# Reshaping a nanobody interface against an H15 domain

The target, from an H15 domain-containing protein of Methanomassiliicoccales: MTLGPTAFILEFVRTHSGVTSRQICDAYSEHLGHRCNHASMTTRLKMLSMQQRIVRGGMPGRYIYSGVKE

The starting nanobody: QVQLQESGGGLVQPGGSLRLSCAASGSISRMIFMGWYRQTPGNQRELVATILGSGSKLYADSLKGRFTISRENAENTVYLQMNSLKPEDTAIYYCKYVQFSSGGKLETYWGQGTQVTVSS

The two are predicted to dock like this:
């Protein structure tokens, strides 16, 4: 039915730098047309940053995410 | 406040085509995406297609290849080209506009909907 959250996250942070997990989750929820699970989103963002597919900055409790530079 | 103007709906025979358009105006800010959703009576609105600010296009899997979303010259007008229409595509089609406000919160705007009816 729809693309998985990873594809959306990568495209979203490419054009919207310095976004929080809540902002990403809210944007993805609007795309889907229903609420996504914020905890699941946070877990996925952590994994993507560990894989160096997105950049995590800021501090615990207030992490921000951006796209990787080419 | 953002206003959405939809057009292009109507009655068409199976196998036919329609082109929907949606123009956003008003207090335009940082667009996240525009998109099309559709609804049949008794059901929730379902995703058809979205186009992100980057130009990336996302489609519902069952509709890919028959419907194409596009954006006019980096403006806030999007189109949905609907080809090879089937009776199952009969629905009210809604345009959606989502942007960041100056405070970083999401703002969601919907059009009033345009009816598409596919029947012989």
């Amino acid at each position: 039915m729809t693309l998985g959250p990873t594809a959306f996250i990568l495209e979203f942070v490419r054009t919207h730098s310095g976004v929080t997990s809540r902002q990403i989750c809210d944007a993805y929820s609007e795309h889907l047309g229903h609420r996504c699970n914020h905890a699941s989103m946070t877990t996925r963002l952590k994994m993507l940053s560990m894989q160096q597919r997105i950049v995590r900055g800021g501090m615990p409790g207030r992490y921000i995410y951006s796209g990787v530079k080419e | 406040q953002v206003q959405l103007q939809e057009s292009g709906g109507g009655l068409v025979q199976p196998g036919g085509s329609l082109r929907l358009s949606c123009a956003a105006s008003g207090s335009i800010s940082r667009m996240i995406f525009m998109g099309w959703y559709r609804q049949t009576p008794g059901n929730q609105r379902e995703l058809v297609a979205t186009i992100l600010g980057s130009g990336s296009k996302l489609y519902a899997d069952s509709l890919k290849g028959r419907f194409t979303i596009s954006r006019e010259n980096a403006e806030n007008t999007v189109y949905l080209q609907m080809n090879s229409l089937k009776p199952e595509d009969t629905a009210i089609y809604y345009c959606k506009y989502v942007q960041f406000s100056s405070g970083g919160k999401l703002e969601t705007y919907w059009g009033q909907g345009t009816q598409v009816t596919v029947s012989s």

The site centred on two helical stretches of the target, one carrying Phe8, Glu11 and Phe12, the other running from Gln23 through Glu30 and His31. The nanobody met it with all three binding loops (CDRs) and part of its framework. Numbering is sequential along each chain, not by an antibody scheme.

All structures and effects here were predicted by computer and judged at the interface, not measured. Each step mutated the current lead, initially the starting nanobody, and was compared with it.

## CDR2 and CDR3 against the helices

The first step paired L52F with L106Y and was predicted to diminish binding sharply. Binder Leu52 had rested against target Phe8 and Glu11, and binder Leu106 against target Asp26 and Ala27. The variant could not be placed reliably, and either larger side chain might have been responsible.

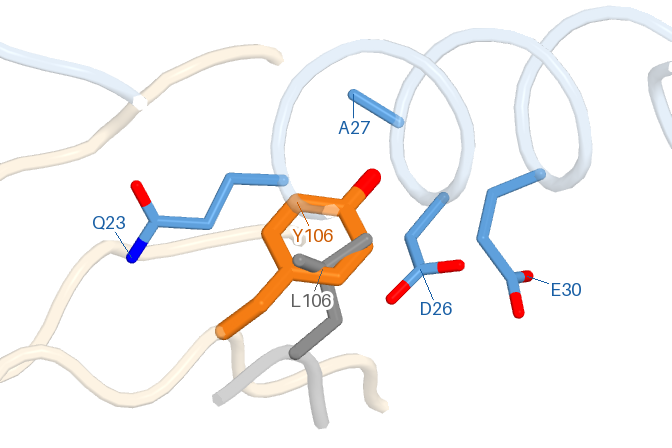
L106Y beside target Gln23, Asp26, Ala27 and Glu30, with the old side chain gray, the new one orange and target residues blue. Each close-up shows one of several predicted models, with close polar atoms joined by dashes; the text follows the consensus of the predictions, so the two can differ.

T108G, in CDR3, was expected to hurt. The threonine had touched and hydrogen-bonded to target Glu30. Glycine lacks that hydroxyl and loosens the backbone, which may have mattered in this version of the loop, though no dependable complex emerged to confirm it.

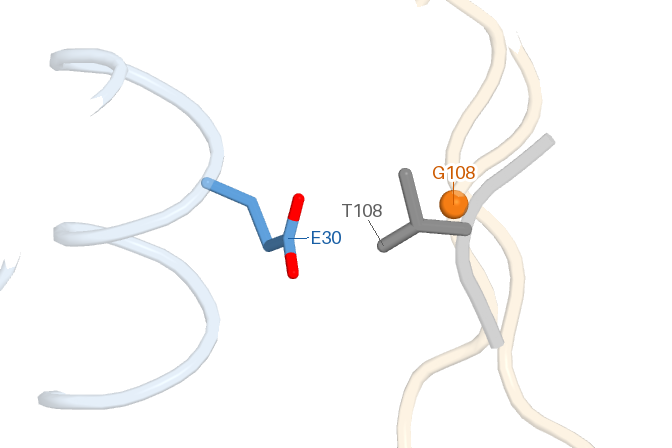
T108G beside target Glu30.

S56F with K105R was predicted to boost binding greatly, and the pair was carried into the current lead. In CDR2, Ser56 had hydrogen-bonded to target Glu11, whereas Phe56 lay against both Glu11 and Ala7. Binder position 105 made no steady contact before or after. A ring covering nonpolar helix surface seemed the likelier cause, but neither mutation was tested alone.

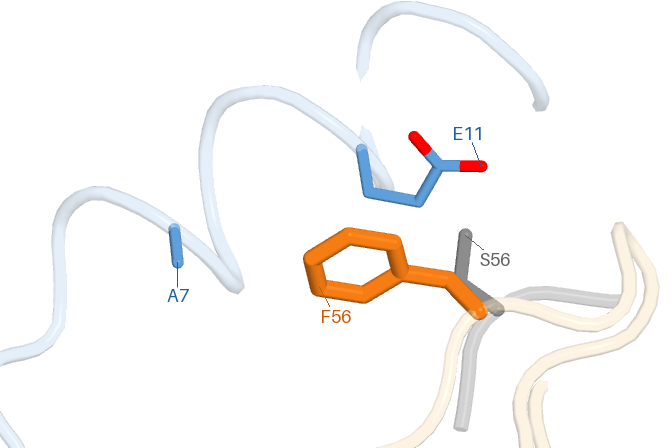
S56F beside target Ala7 and Glu11.

## Around target His16 and Glu30

Combining R30E, S54Y and K96W made the nanobody far less likely to bind, by the model. Binder Arg30 had touched target His16, Ser54 had hydrogen-bonded to target Glu11, and Lys96 had held target Glu30 through a salt bridge and a bond to its backbone. No convincing arrangement was found. Losing the lysine's charge was one plausible cause.

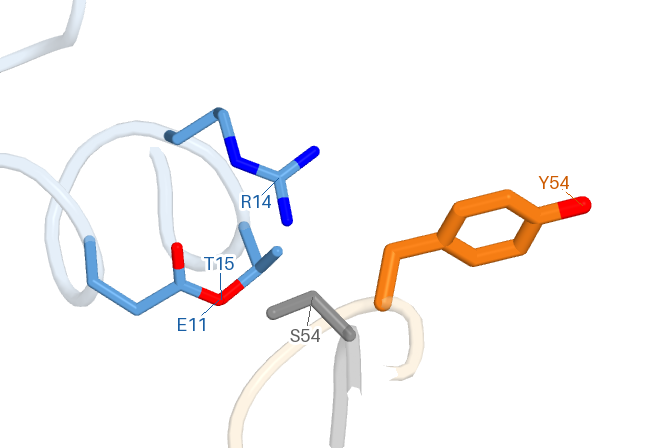
S54Y beside target Glu11, Arg14 and Thr15.

The CDR1 mutations R30Q, M31E and F33V were expected to hurt badly. Binder Gln30 still touched target His16, and the backbone of binder Glu31 bonded to it. However, Val33 reached only target His31, where phenylalanine had also covered Glu30, and framework Tyr37 lost its hydrogen bonds to the backbone of both. The smaller side chain may have left this patch poorly supported.

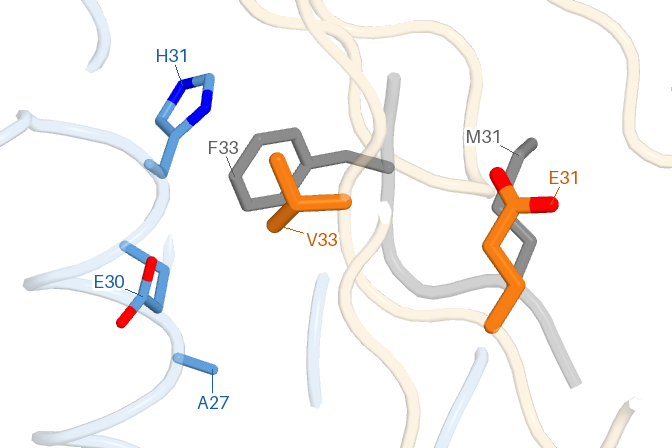
F33V and M31E, shown with target Ala27, Glu30 and His31.

## Nonpolar contacts along the helices

L106I was predicted to leave binding essentially unchanged and was not kept. Isoleucine sat against target Asp26 and Ala27 just as leucine had, suggesting that this CDR3 position tolerated different branching at the same size.

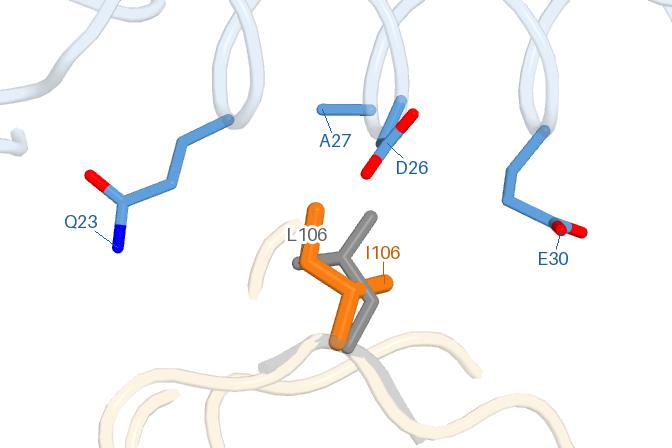
L106I beside target Gln23, Asp26, Ala27 and Glu30.

L52F alone was expected to help, and it joined the current lead. The ring kept leucine's contacts with target Phe8 and Glu11 and added Phe12, while binder Phe33 also reached target Phe8. A fuller aromatic cluster probably explained the gain. This cast suspicion on L106Y in the first step, although that step had used an earlier lead.

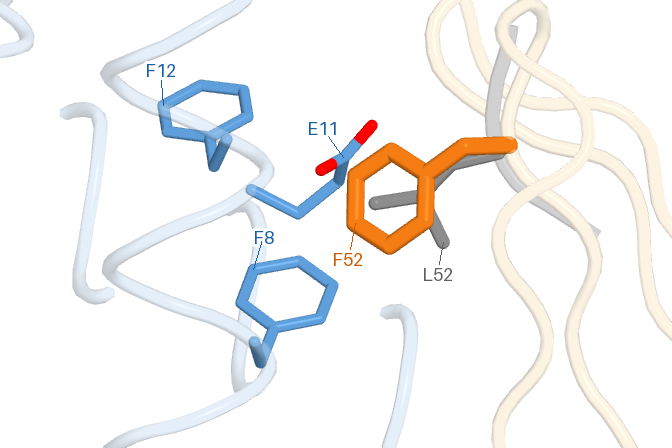
L52F beside target Phe8, Glu11 and Phe12.

Two tryptophans, F52W and F100W, were predicted to diminish binding strongly. Binder Trp52 traded target Glu11 for His31, and binder Trp100 added target Gln23 to its contacts with Phe12 and His16. Meanwhile, CDR1 lost ground: Ile32 parted from target Phe12 and His16, and Phe33 from target Phe8. The larger rings may have crowded out their neighbours.

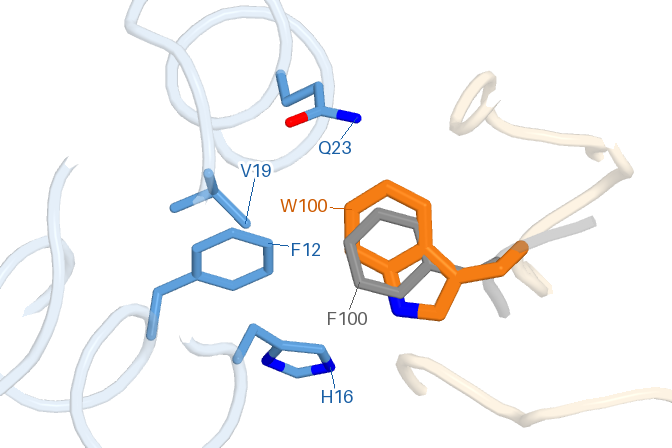
F100W beside target Phe12, His16, Val19 and Gln23.

## The target's aromatic face

With F33R and Y59Q, the design was much less likely to bind, by the model. Binder Phe33 had spanned target Phe8, Glu30 and His31, while Tyr59 had only grazed the target's N-terminus. The variant had no trustworthy placement, but a charge among aromatic rings seemed the more probable problem.

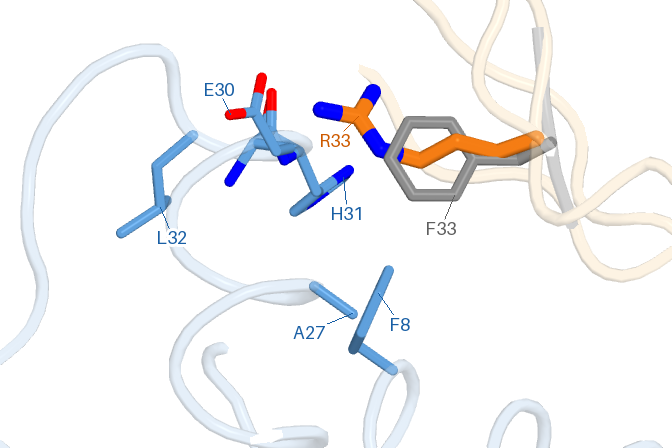
F33R laid onto the earlier design's pose, near target Phe8, Ala27, Glu30, His31 and Leu32.

The next step, T50V with F52D and T108V, was expected to hurt severely and gave no reliable complex. Binder Thr50 and Thr108 had hydrogen-bonded to target His31 and Glu30, respectively, which valine side chains cannot do. Aspartate also replaced a ring with a negative charge near target Glu11. Any of these changes could have contributed.

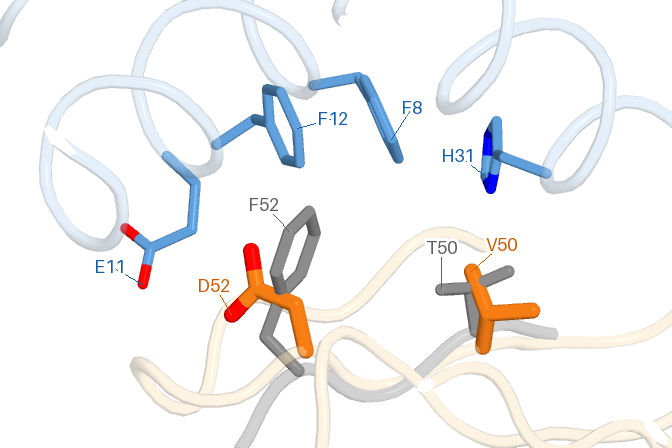
F52D and T50V laid onto the earlier design's pose, near target Phe8, Glu11, Phe12 and His31.

Together, I32Y, F52H and F100H were predicted to diminish binding steeply. All three original binder residues had touched target Phe12. Surrounding that ring with more polar side chains may have been unfavourable, though the variant's position was too uncertain to tell.

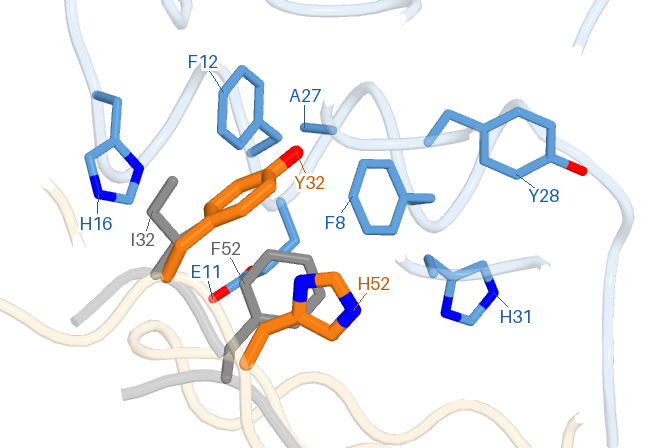
F52H and I32Y laid onto the earlier design's pose, near target residues including Phe8, Phe12 and His16.

F56N with F100K left the nanobody far less likely to bind, by the model. Binder Phe56 had covered target Ala7 and Glu11, and binder Phe100 had covered target Phe12 and His16. No credible binding mode remained, perhaps because two broad nonpolar surfaces were removed at once.

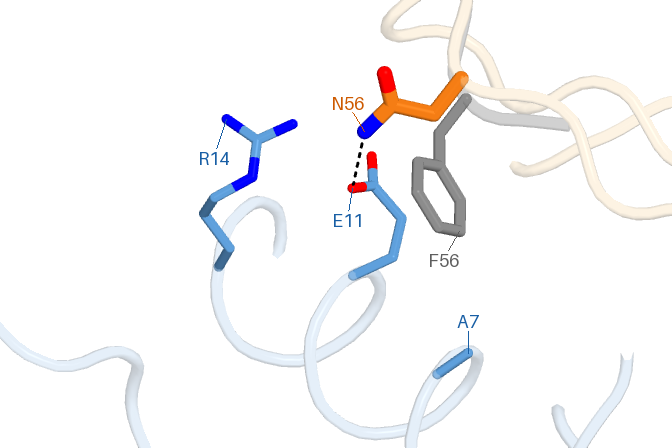
F56N beside target Ala7, Glu11 and Arg14.

## CDR2 and the target's N-terminal end

M31G, L58D and Y59W were expected to hurt considerably. Binder position 31 still only brushed target His16. Asp58 gave up leucine's contact with target Phe8 but hydrogen-bonded to target His31 and the Leu3 backbone, while binder Trp59 made a backbone bond with target Met1. These gains apparently could not offset the losses, which included binder Phe33's contact with target Phe8 and binder Tyr37's bond to target Glu30.

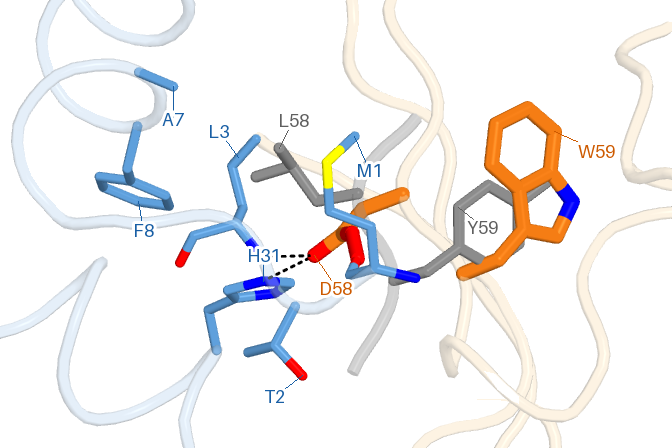
L58D and Y59W beside target residues including Met1, Leu3, Phe8 and His31.

A step combining F52S, S54Q and G104T was predicted to diminish binding greatly. Serine removed the ring facing target Phe8 and Phe12. Binder Ser54 had bonded to target Glu11, and the Gly104 backbone to target Gln23. Without a dependable structure, lost packing could not be distinguished from disturbed hydrogen bonds.

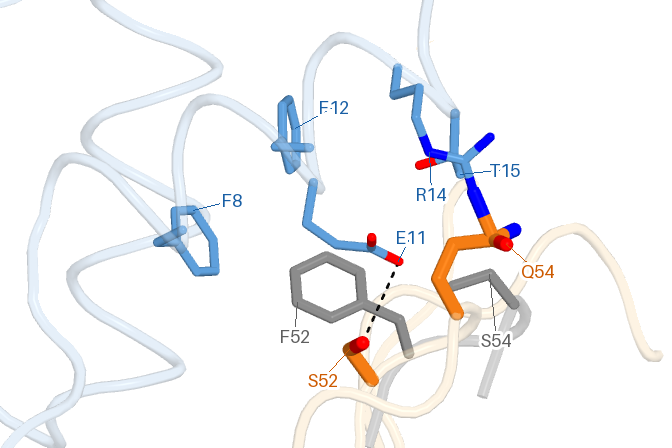
S54Q and F52S beside target Phe8, Glu11, Phe12, Arg14 and Thr15.

By the model, F33M, L58Y and Y59F made binding much less likely. Binder Tyr58 left target Phe8 and bonded to the backbone of Met1 and Thr2. Binder Met33 lacked the former contact with target Glu30, and Phe59 had no steady partner. As in the F33V variant, framework Tyr37 lost its bonds to target Glu30 and His31, suggesting that gains at the edge did not repay losses at the centre.

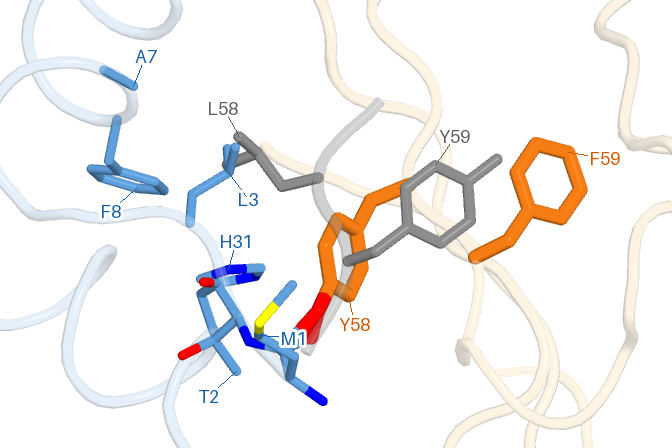
L58Y and Y59F beside target residues including Met1, Thr2, Phe8 and His31.

## CDR3 along target Gln23 to Glu30

Q99K, L106V and T108G together were predicted to boost binding, and all were kept. Binder Val106 retained target Asp26 and Ala27 and added Gln23, while position 99 had no steady contact before or after. Gly108 lost threonine's hydrogen bond to target Glu30, but binder Lys96 and Val98 now leaned against that glutamate. Elsewhere, binder Phe56 slipped off target Ala7. Since T108G alone had been expected to hurt an earlier lead, its effect seemed to depend on context, perhaps on how the loop settled.

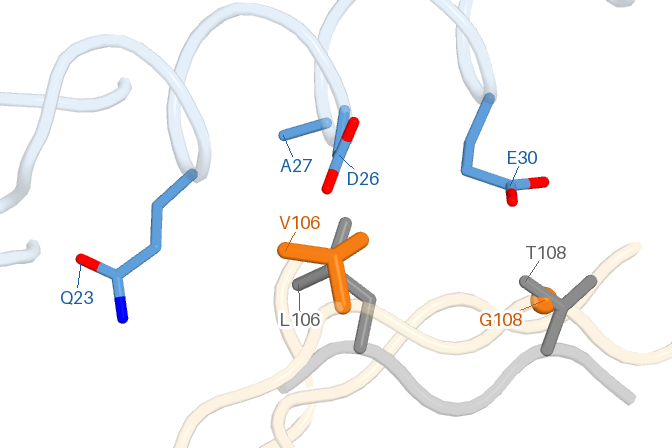
L106V and T108G beside target Gln23, Asp26, Ala27 and Glu30.

## The whole interface

The best design carried L52F, S56F, Q99K, K105R, L106V and T108G. By the model, it was far more likely to bind than the starting nanobody, and its interface was predicted with confidence.

Its sequence: QVQLQESGGGLVQPGGSLRLSCAASGSISRMIFMGWYRQTPGNQRELVATIFGSGFKLYADSLKGRFTISRENAENTVYLQMNSLKPEDTAIYYCKYVKFSSGGRVEGYWGQGTQVTVSS

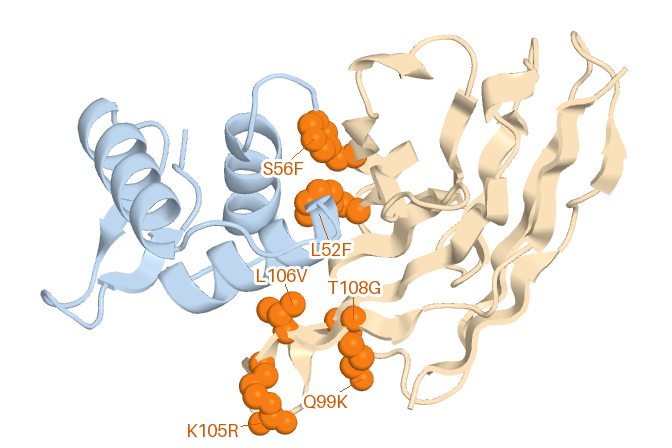
The final complex, with the target pale blue, the binder pale orange and side chains that differ from the start as orange spheres.

The predictions favoured a nonpolar cover over target Phe8 and Phe12, built from binder Ile32, Phe33, Phe52, Leu58 and Phe100, with Phe56 nearby on target Glu11. Only Phe52 had its benefit isolated by a single mutation.

They also favoured polar anchors: binder Tyr37, Thr50 and positively charged Lys96 around target Glu30 and His31, Ser54 at target Glu11, and the Gly104 backbone at target Gln23. Binder position 106 suited a modest aliphatic side chain, while the choice at 108 appeared to depend on its surroundings.

The disfavoured designs put charged or polar residues into the nonpolar cover, enlarged its rings to tryptophan, replaced binder Phe33 or Lys96, or traded central contacts for bonds to the target's N-terminus. Because those mutations came in groups, they marked patterns to avoid more clearly than individual substitutions.